The starting design is an 88-residue minibinder that lays two helices against its target, a DUF424 family protein from the TACK group. All the complexes here are modeled, and every binding outcome is a prediction drawn from them rather than a measurement.

Target sequence: MACDEASRKQGFYVKVHCANDQVLVAACDAELLGKAIRTKGGLDIYVSERFYGGSLMTPEDALEAMKSATSLNLMGNRIVNLALSSKIGHPDSVMVVGGVAHLILIHV

Starting binder sequence: MEEEEEESEDEEERRNRRRLRKAVEYILKNIMKNFRNAPKKRRRKIKKLFFEAAEEAAKYVPKSFSDEELQEMLIELTIRFARKIRRQ

Co-folded model of the target and the binder:
């Protein structure tokens, strides 16, 4: 049984926020949940458990959730890379803060 | 006595408004990457719709709020903005 970074880096937290006709999927790399990411402007971006802290998912399940959304908020290098490699979003839409990728996609 | 407490509350309110403004500006900057190739006139309209959504979400912002409450306000802002964009 491998107890290495690959095993620890497999999962994503995914939470679905439904309001009216909008389905917002918030997802983050599992290891980021509950942490703060410092911006250059002194603002801390919180990887909030209330916003991202849903179900722990495999890459396959996380992808299915992302494809069902009208809007996405993705925090982390692994989840953003997963989205991009599956043709969700565009590299030029990614904001990198404190070494962490953050991708927000609005229903279009 | 009461005046001192009011001044302290005013200072907290100003700090929290600055905190909210910075968070809103961060979200705007992030969202506008979706539209970086749009014509300048369209991007200005998109920003206008964003700030309209932000004003609507902020009407009920308490003077003191937690990081969780801030995040929930930003979620509401995002949902309102998405609806405004859809109507275009």
């Amino acid at each position: 049984m491998a107890c290495d970074e690959a095993s620890r880096k497999q999962g994503f937290y995914v939470k679905v926020h439904c309001a009216n006709d909008q389905v917002l999927v918030a997802a983050c790399d599992a290891e980021l949940l509950g942490k703060a990411i410092r911006t250059k402007g002194g603002l801390d971006i919180y990887v909030s458990e209330r916003f991202y802290g849903g179900s722990l998912m495999t890459p396959e399940d996380a992808l299915e959730a992302m494809k069902s959304a009208t809007s996405l908020n993705l925090m982390g290098n692994r989840i953003v890379n997963l989205a991009l490699s599956s043709k969700i979003g565009h590299p030029d839409s990614v904001m990198v803060v404190g070494g962490v990728a953050h991708l927000i996609l609005i229903h279009v | 006595m009461e005046e001192e407490e009011e001044e302290s509350e005013d200072e907290e309110e100003r700090r929290n408004r600055r905190r909210l403004r910075k968070a809103v500006e961060y979200i705007l900057k992030n969202i506008m990457k979706n539209f970086r190739n749009a014509p300048k006139k369209r991007r200005r309209k998109i920003k206008k719709l964003f700030f309209e959504a932000a004003e609507e979400a902020a009407k009920y912002v308490p003077k003191s709020f937690s990081d969780e409450e801030l995040q929930e306000m930003l979620i509401e802002l995002t949902i309102r903005f998405a609806r405004k964009i859809r109507r275009q």

The binder's helix 1 sets Tyr26, Asn30 and Asn34 against target strands that carry Ile45, Met95, His102 and Ile104, and Arg36, in the following loop, reaches the target's Asp92. Helix 3 runs from the target's Arg50 and Phe51 toward its Gln22 and Ile106. Each mutant is built on the running best, initially this design, and compared with it.

Weaker or stronger: the binder with E72M/F81L? Neither, by prediction. In helix 3, Met72 still rests against the target's Arg50 but cannot form the glutamate's salt bridge, while Leu81 takes over the phenylalanine's contact with the target's Ile106. That salt bridge seems dispensable here, and the starting design stays.

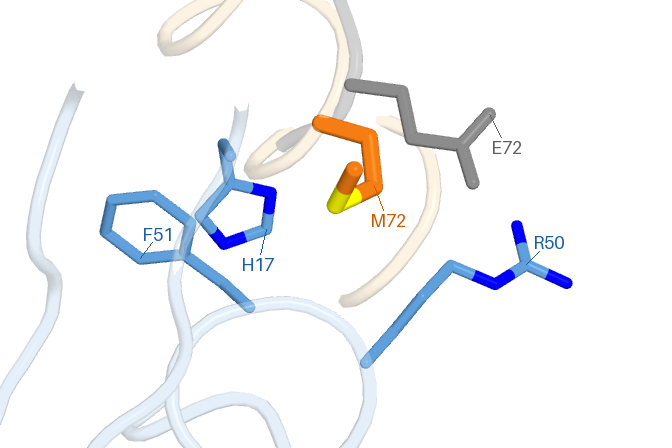
E72M beside the target's His17, Arg50 and Phe51, with the old side chain in gray, the new one in orange and target residues in blue. Here and below, any dashes link polar atoms that lie close in one sampled model; a bond that most other predictions lack is treated as absent in the text.

Is Y26W/N30T/R83K a stronger or weaker binder than the running best? Far weaker, the model predicts. Trp26 loses the tyrosine's hydrogen bond to the target's His102 and its contact with Val97. Thr30 also gives up a hydrogen bond to that histidine, and Lys83 only grazes the target's Gln22. Leaving the histidine without either partner may be costly, though no single mutation can be blamed.

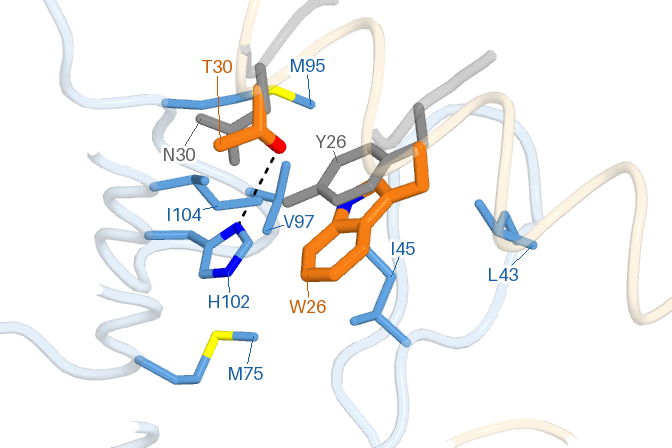
Y26W and N30T near the target's Ile45, Met95, His102 and Ile104.

Would you expect R36N/E72W/F81W to help this binder engage the target? No, it should hinder engagement badly. The model finds no reliable placement, so the new contacts are unknown. Asparagine lacks the charge that paired Arg36 with the target's Asp92, and two bulky tryptophans may crowd helix 3 where it meets the target's Arg50 and Ile106.

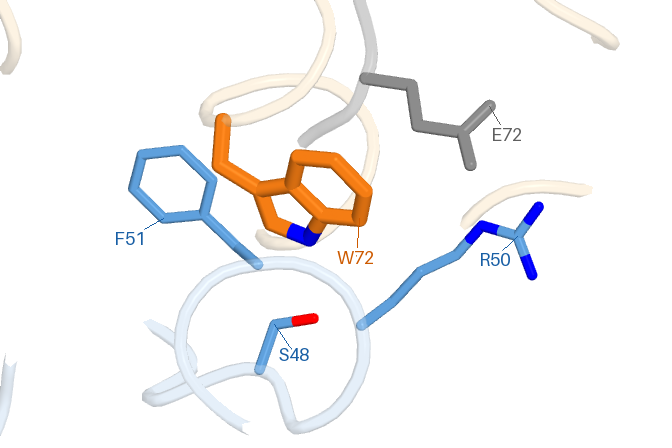
E72W laid onto the earlier design's pose, by the target's Ser48, Arg50 and Phe51.

Would dropping Y26M/D67S from the panel mean missing a better binder? No, predicted binding declines steeply. Met26 touches the target's Leu43 and Ile45 but leaves Met95, Val97 and His102, which the tyrosine reached. Position 67 is peripheral as either aspartate or serine, so the loss of the ring and its hydroxyl is the likelier cause.

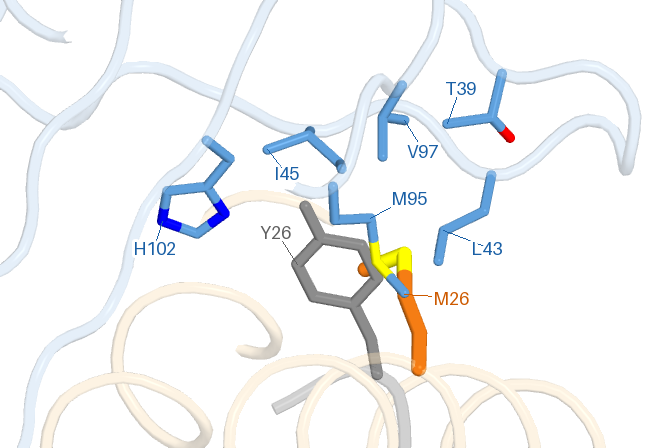
Y26M among the target's Leu43, Ile45, Met95, Val97 and His102.

Weaker or stronger: the binder with Y26S/T78L? Much weaker in the prediction, with no convincing bound arrangement. Serine keeps a hydroxyl but is probably too short to reach the target's His102 or cover the hydrophobic residues around it. Leu78 also adds bulk to helix 3, where threonine only brushed the target's Ile106.

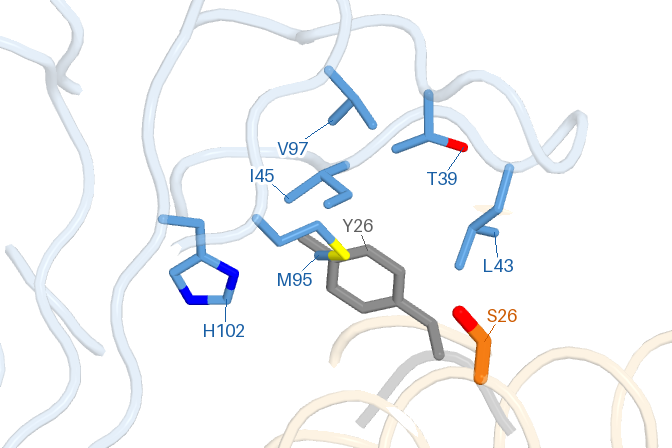
Y26S with the target's Ile45, Met95, Val97 and His102.

Does K33Y/F35T/I75S bind more strongly or more weakly than the running best? Far more weakly, as modeled, and its position on the target is uncertain. Lys33 lay along the target's Ser93, Val94 and Met95, Phe35 skimmed its Val108, and Ile75 leaned on its Phe51. Serine offers that aromatic ring little to pack against, but any of these mutations could contribute.

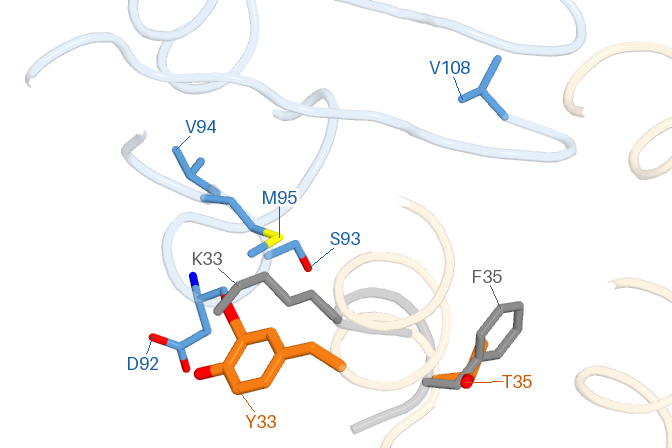
K33Y and F35T near the target's Ser93, Val94, Met95 and Val108.

Would you expect Q71L/A82L to help the binder engage? No, it should hinder engagement. Both helix 3 positions had only glancing contacts. Leu71 now presses on the target's Tyr46 and Ser48, and Leu82 on its Leu24, Ser71 and Ile106, while the binder's Arg83 comes away from the target's Gln22. The added packing does not explain the decline, unless the extra bulk shifts the helix.

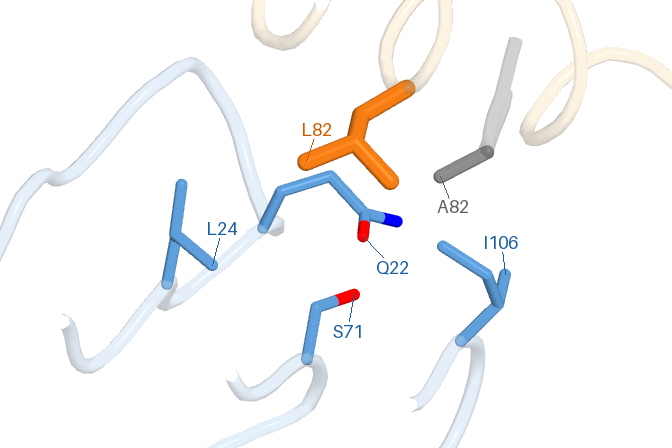
A82L facing the target's Gln22, Leu24, Ser71 and Ile106.

Would leaving out R19H/I75R mean missing a better binder? No, it is predicted to bind about the same. His19, like the arginine before it, hardly reaches the target's Leu43. Arg75 keeps the contact with the target's Phe51 and adds His17, so its long hydrocarbon stem can apparently stand in for isoleucine.

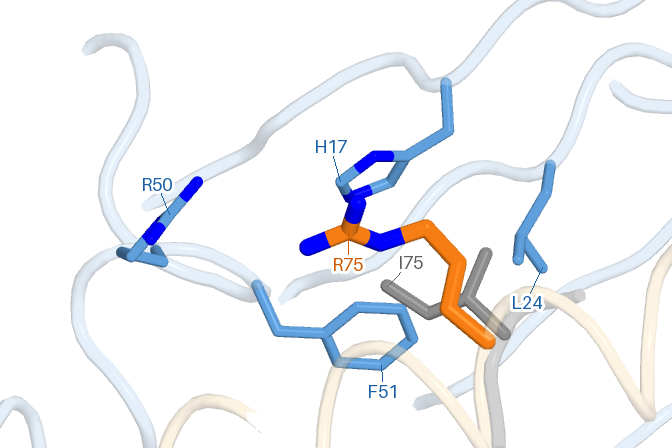
I75R beside the target's His17, Arg50 and Phe51.

Weaker or stronger: the binder with Y26G/N30I/D67P? Predicted to be far weaker, with no dependable docking. Glycine removes the ring that covered the target's Ile45, Met95 and Val97, and neither it nor Ile30 has a side chain that can hydrogen-bond to the target's His102. Glycine and proline can also destabilize helices, so the binder's own fold may suffer.

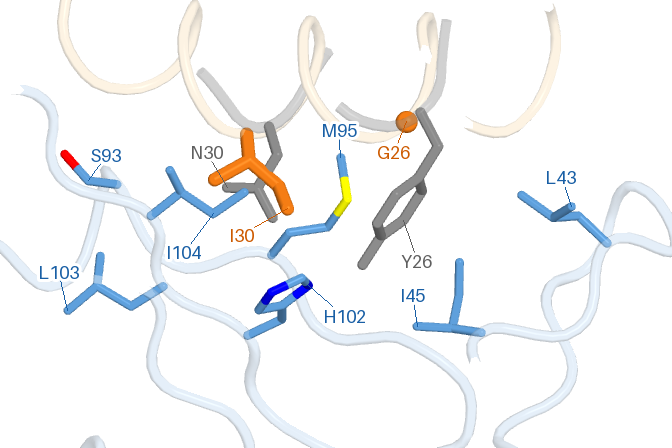
N30I and Y26G laid onto the earlier design's pose, near the target's Ile45, Met95, His102 and Ile104.

Is N30L/R36A stronger or weaker than the running best? Neither, it is computed to be about on par. Leu30 trades the hydrogen bond to the target's His102 for packing against it, and still touches Met95 and Ile104. Ala36 gives up the arginine's hydrogen bonds to the target's His90 and Ser93 and its salt bridge with Asp92. Either these polar links matter little, or the leucine makes up for them.

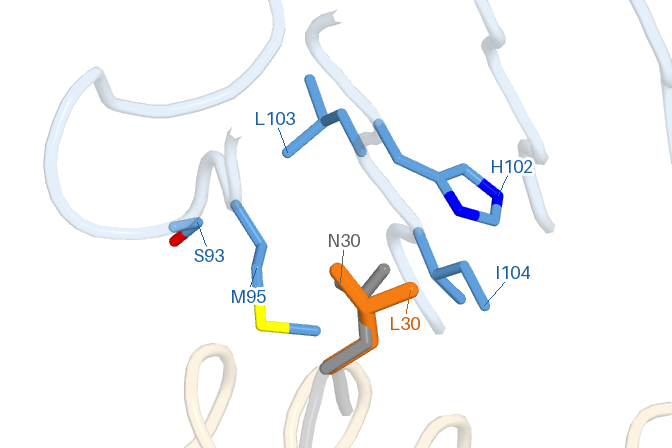
N30L against the target's Met95, His102 and Ile104.

Would you expect N34Q/I79L/R86A to help the binder engage? Yes, it should help, and this mutant becomes the running best. The longer Gln34 moves its hydrogen bond from the backbone of the target's Ile104 to that of Ile106, still touching Leu105. Leu79 shifts from the target's Gln22 to His17 and Ala19, and Ala86 exchanges a salt bridge with the target's Asp21 for contact with His107. The binder's Ile27 and Ile31 also settle onto the target's Ile104. This suggests a closer overall fit, though the credit cannot be divided among the mutations.

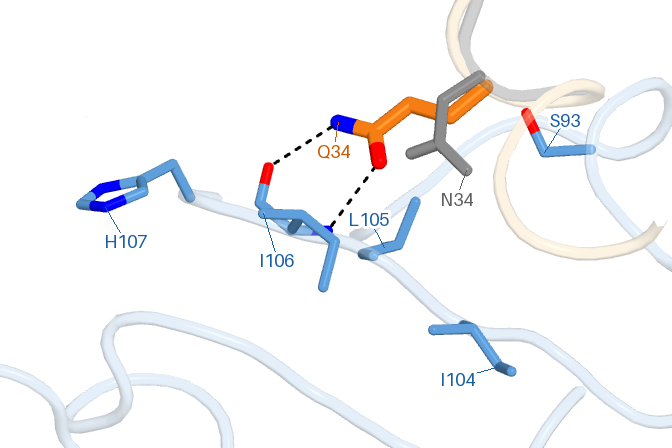
N34Q alongside the target's Ile104, Leu105 and Ile106.

Would dropping A23T/I27M from the panel mean missing a better binder? Yes, keep it: it is predicted to bind better, and it takes over as the running best. In helix 1, Thr23 just reaches the target's Leu43, where alanine had no lasting contact, while Met27 touches the target's Ile104 more lightly than isoleucine did. The binder's Leu79 adds the target's Gln22, but these small changes do not clearly explain the gain.

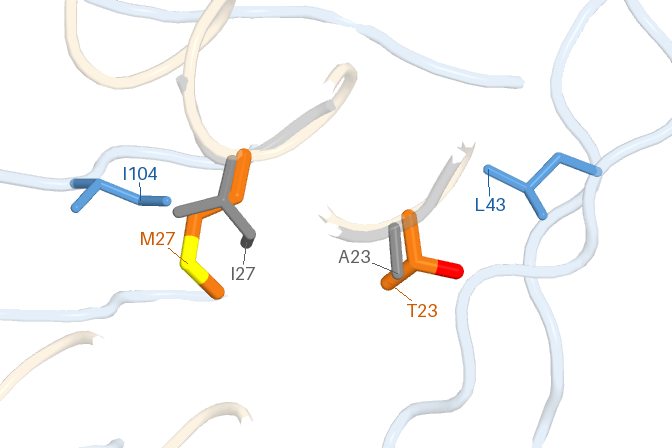
I27M and A23T near the target's Leu43 and Ile104.

Weaker or stronger: the binder with L74S/A86S? Weaker, according to the model. Leu74 had come to rest on the target's Phe51, and serine loses that contact, whereas Ser86 still meets the target's His107. Stripping hydrophobic cover from the phenylalanine is a plausible cause, though both serines are also poorer helix formers than the residues they replace.

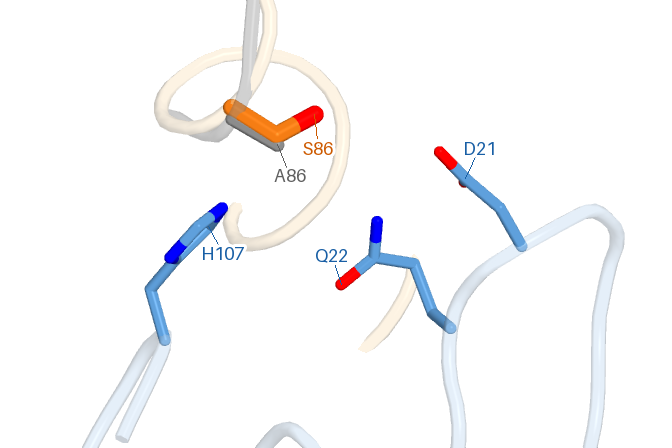
A86S by the target's Asp21, Gln22 and His107.

Is K22R/R83H a stronger or weaker binder than the running best? Neither, the predictions are about level. Arg22 keeps the lysine's contact with the target's Leu43 and adds a hydrogen bond to the backbone of Gly41. His83 stays on the target's Asn20, leaves Gln22 and hydrogen-bonds to Asp21. Such bonds at the rim may gain little because water competes for them, and neither mutation is carried forward.

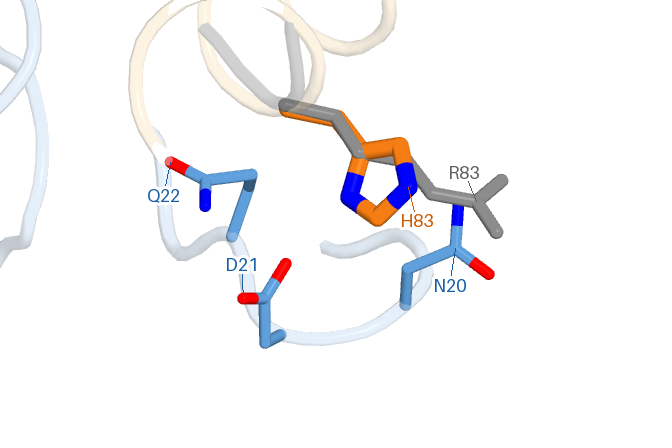
R83H near the target's Asn20, Asp21 and Gln22.

Would you expect Y26R/L74F to improve engagement? No, it should hinder it severely. Arg26 retains only the target's Ile45, abandoning Thr39, Met95, Val97 and His102, and a charged, flexible side chain seems ill suited to this largely hydrophobic patch. Phe74, though itself hydrophobic, fails to hold the leucine's contact with the target's Phe51, so both helices lose packing.

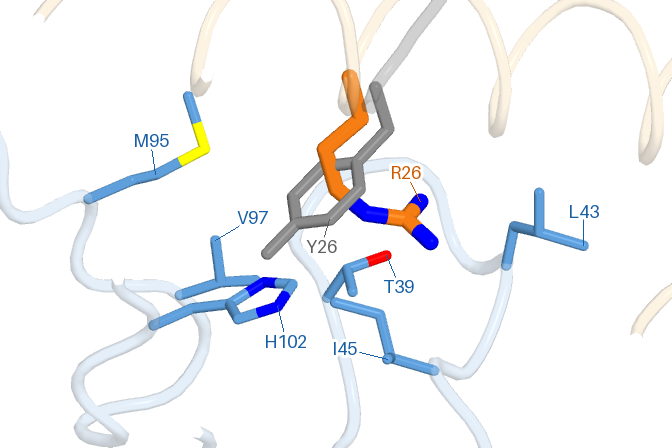
Y26R among the target's Thr39, Ile45, Met95, Val97 and His102.

Would leaving out Y26L/Q34I/T78L mean missing a better binder? No, modeled binding falls sharply, and no trustworthy complex emerges. Leu26 is hydrophobic but lacks the tyrosine's reach and its hydroxyl for the target's His102. Ile34 cannot make the glutamine's hydrogen bond to the backbone of the target's Ile106, and Leu78 enlarges a residue that already touched the target's Leu24.

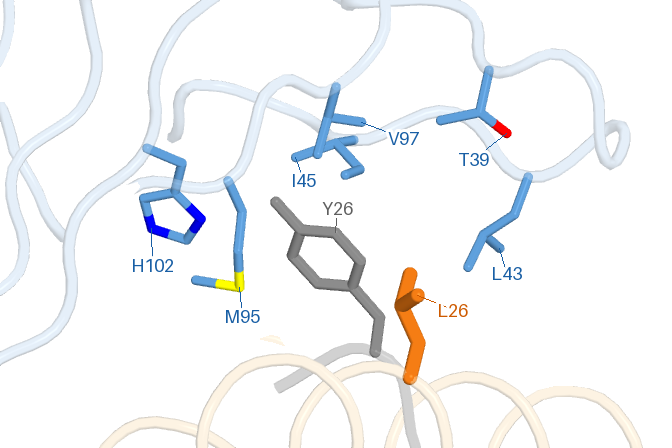
Y26L with the target's Ile45, Met95, Val97 and His102.

Weaker or stronger: the binder with D67N/L79H? Neither, as computed. Asn67 sits more firmly on the target's Tyr46. His79 keeps the target's His17 and Ala19, swaps Gln22 for Cys18 and hydrogen-bonds to the backbone of His17. This strand seems to accept a polar ring as well as leucine, and the running best is unchanged.

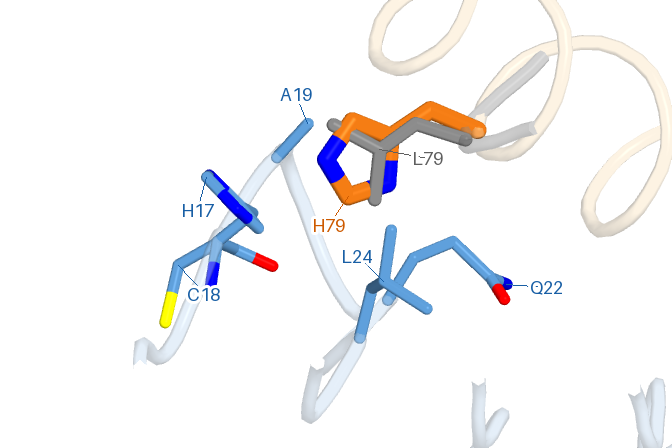
L79H along the target's His17, Cys18 and Ala19.

Does K22R/R36K/I75Y bind more strongly or more weakly than the running best? Far more weakly, the model says. Arg22 again bonds to the backbone of the target's Gly41, while Lys36 loses hold of His90, Asp92 and Ser93. Tyr75 gains a hydrogen bond to the target's His17 but leaves Arg50, and the binder's Gln71 and Leu79 lose contacts too. Since earlier mutants tolerated K22R and the loss of Arg36, suspicion falls on the rigid tyrosine nudging helix 3, although it is never tested alone.

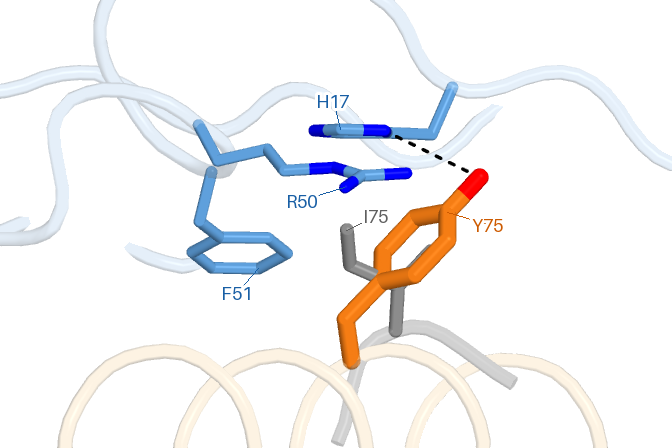
I75Y beside the target's His17, Arg50 and Phe51.

Would you expect L79I/A82Q to help the binder engage? No, it should hinder engagement greatly. Ile79, the original residue, only skims the target's His17 and loses Ala19 and Gln22. Gln82 extends beyond the alanine's contact with the target's Gln22 to Leu24 and Ser71, while the binder's Lys22, Ile31 and Glu68 lose contacts elsewhere. As with leucine at 82, a larger side chain may wedge the helix outward, though the reversal at 79 could also be responsible.

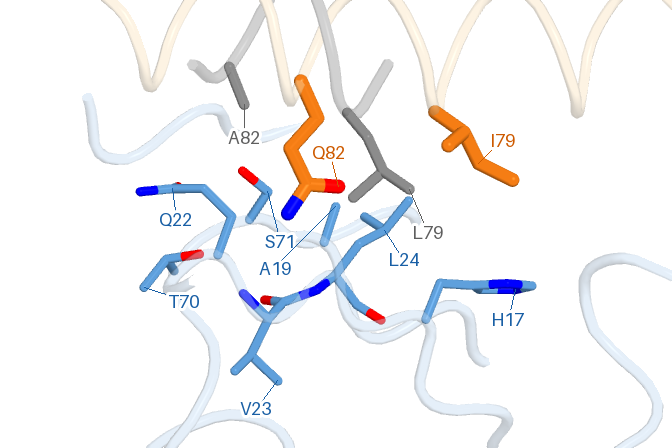
A82Q and L79I near the target's His17, Ala19, Gln22, Leu24 and Ser71.

The best design overall carries A23T/I27M/N34Q/I79L/R86A. It is predicted to bind far better than the starting design, and its interface is modeled with confidence.

Final binder sequence: MEEEEEESEDEEERRNRRRLRKTVEYMLKNIMKQFRNAPKKRRRKIKKLFFEAAEEAAKYVPKSFSDEELQEMLIELTLRFARKIARQ

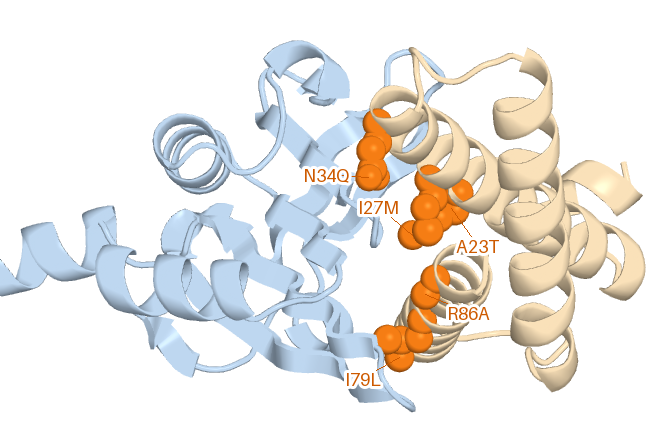
The final complex, with the target in pale blue, the binder in pale orange and side chains that differ from the start as orange spheres.

Against this target, the predictions most consistently favor tyrosine at binder position 26, its ring covering the target's Ile45, Met95 and Val97 and its hydroxyl bonded to His102. Every mutant that replaces it fares far worse, although each has other mutations too. Further along helix 1, they favor hydrophobic packing from Ile31 onto the target's Ile104 and Ile106, and a polar side chain at 34, such as glutamine, that can bond to the target's backbone. Position 30 accepts asparagine or leucine.

On helix 3, the predictions favor Leu74 and either isoleucine or arginine at 75 against the target's Phe51, leucine or histidine at 79 against its His17 and Ala19, and small alanines at 82 and 86. They argue against enlarging 78 or 82, and against serine or an aromatic ring at 74 or 75, with the caution that these mutations always came in combination. Salt bridges at the rim appear negotiable, and added contacts do not by themselves improve predicted binding. What seems to count is side chains sized to let both helices lie close to the target.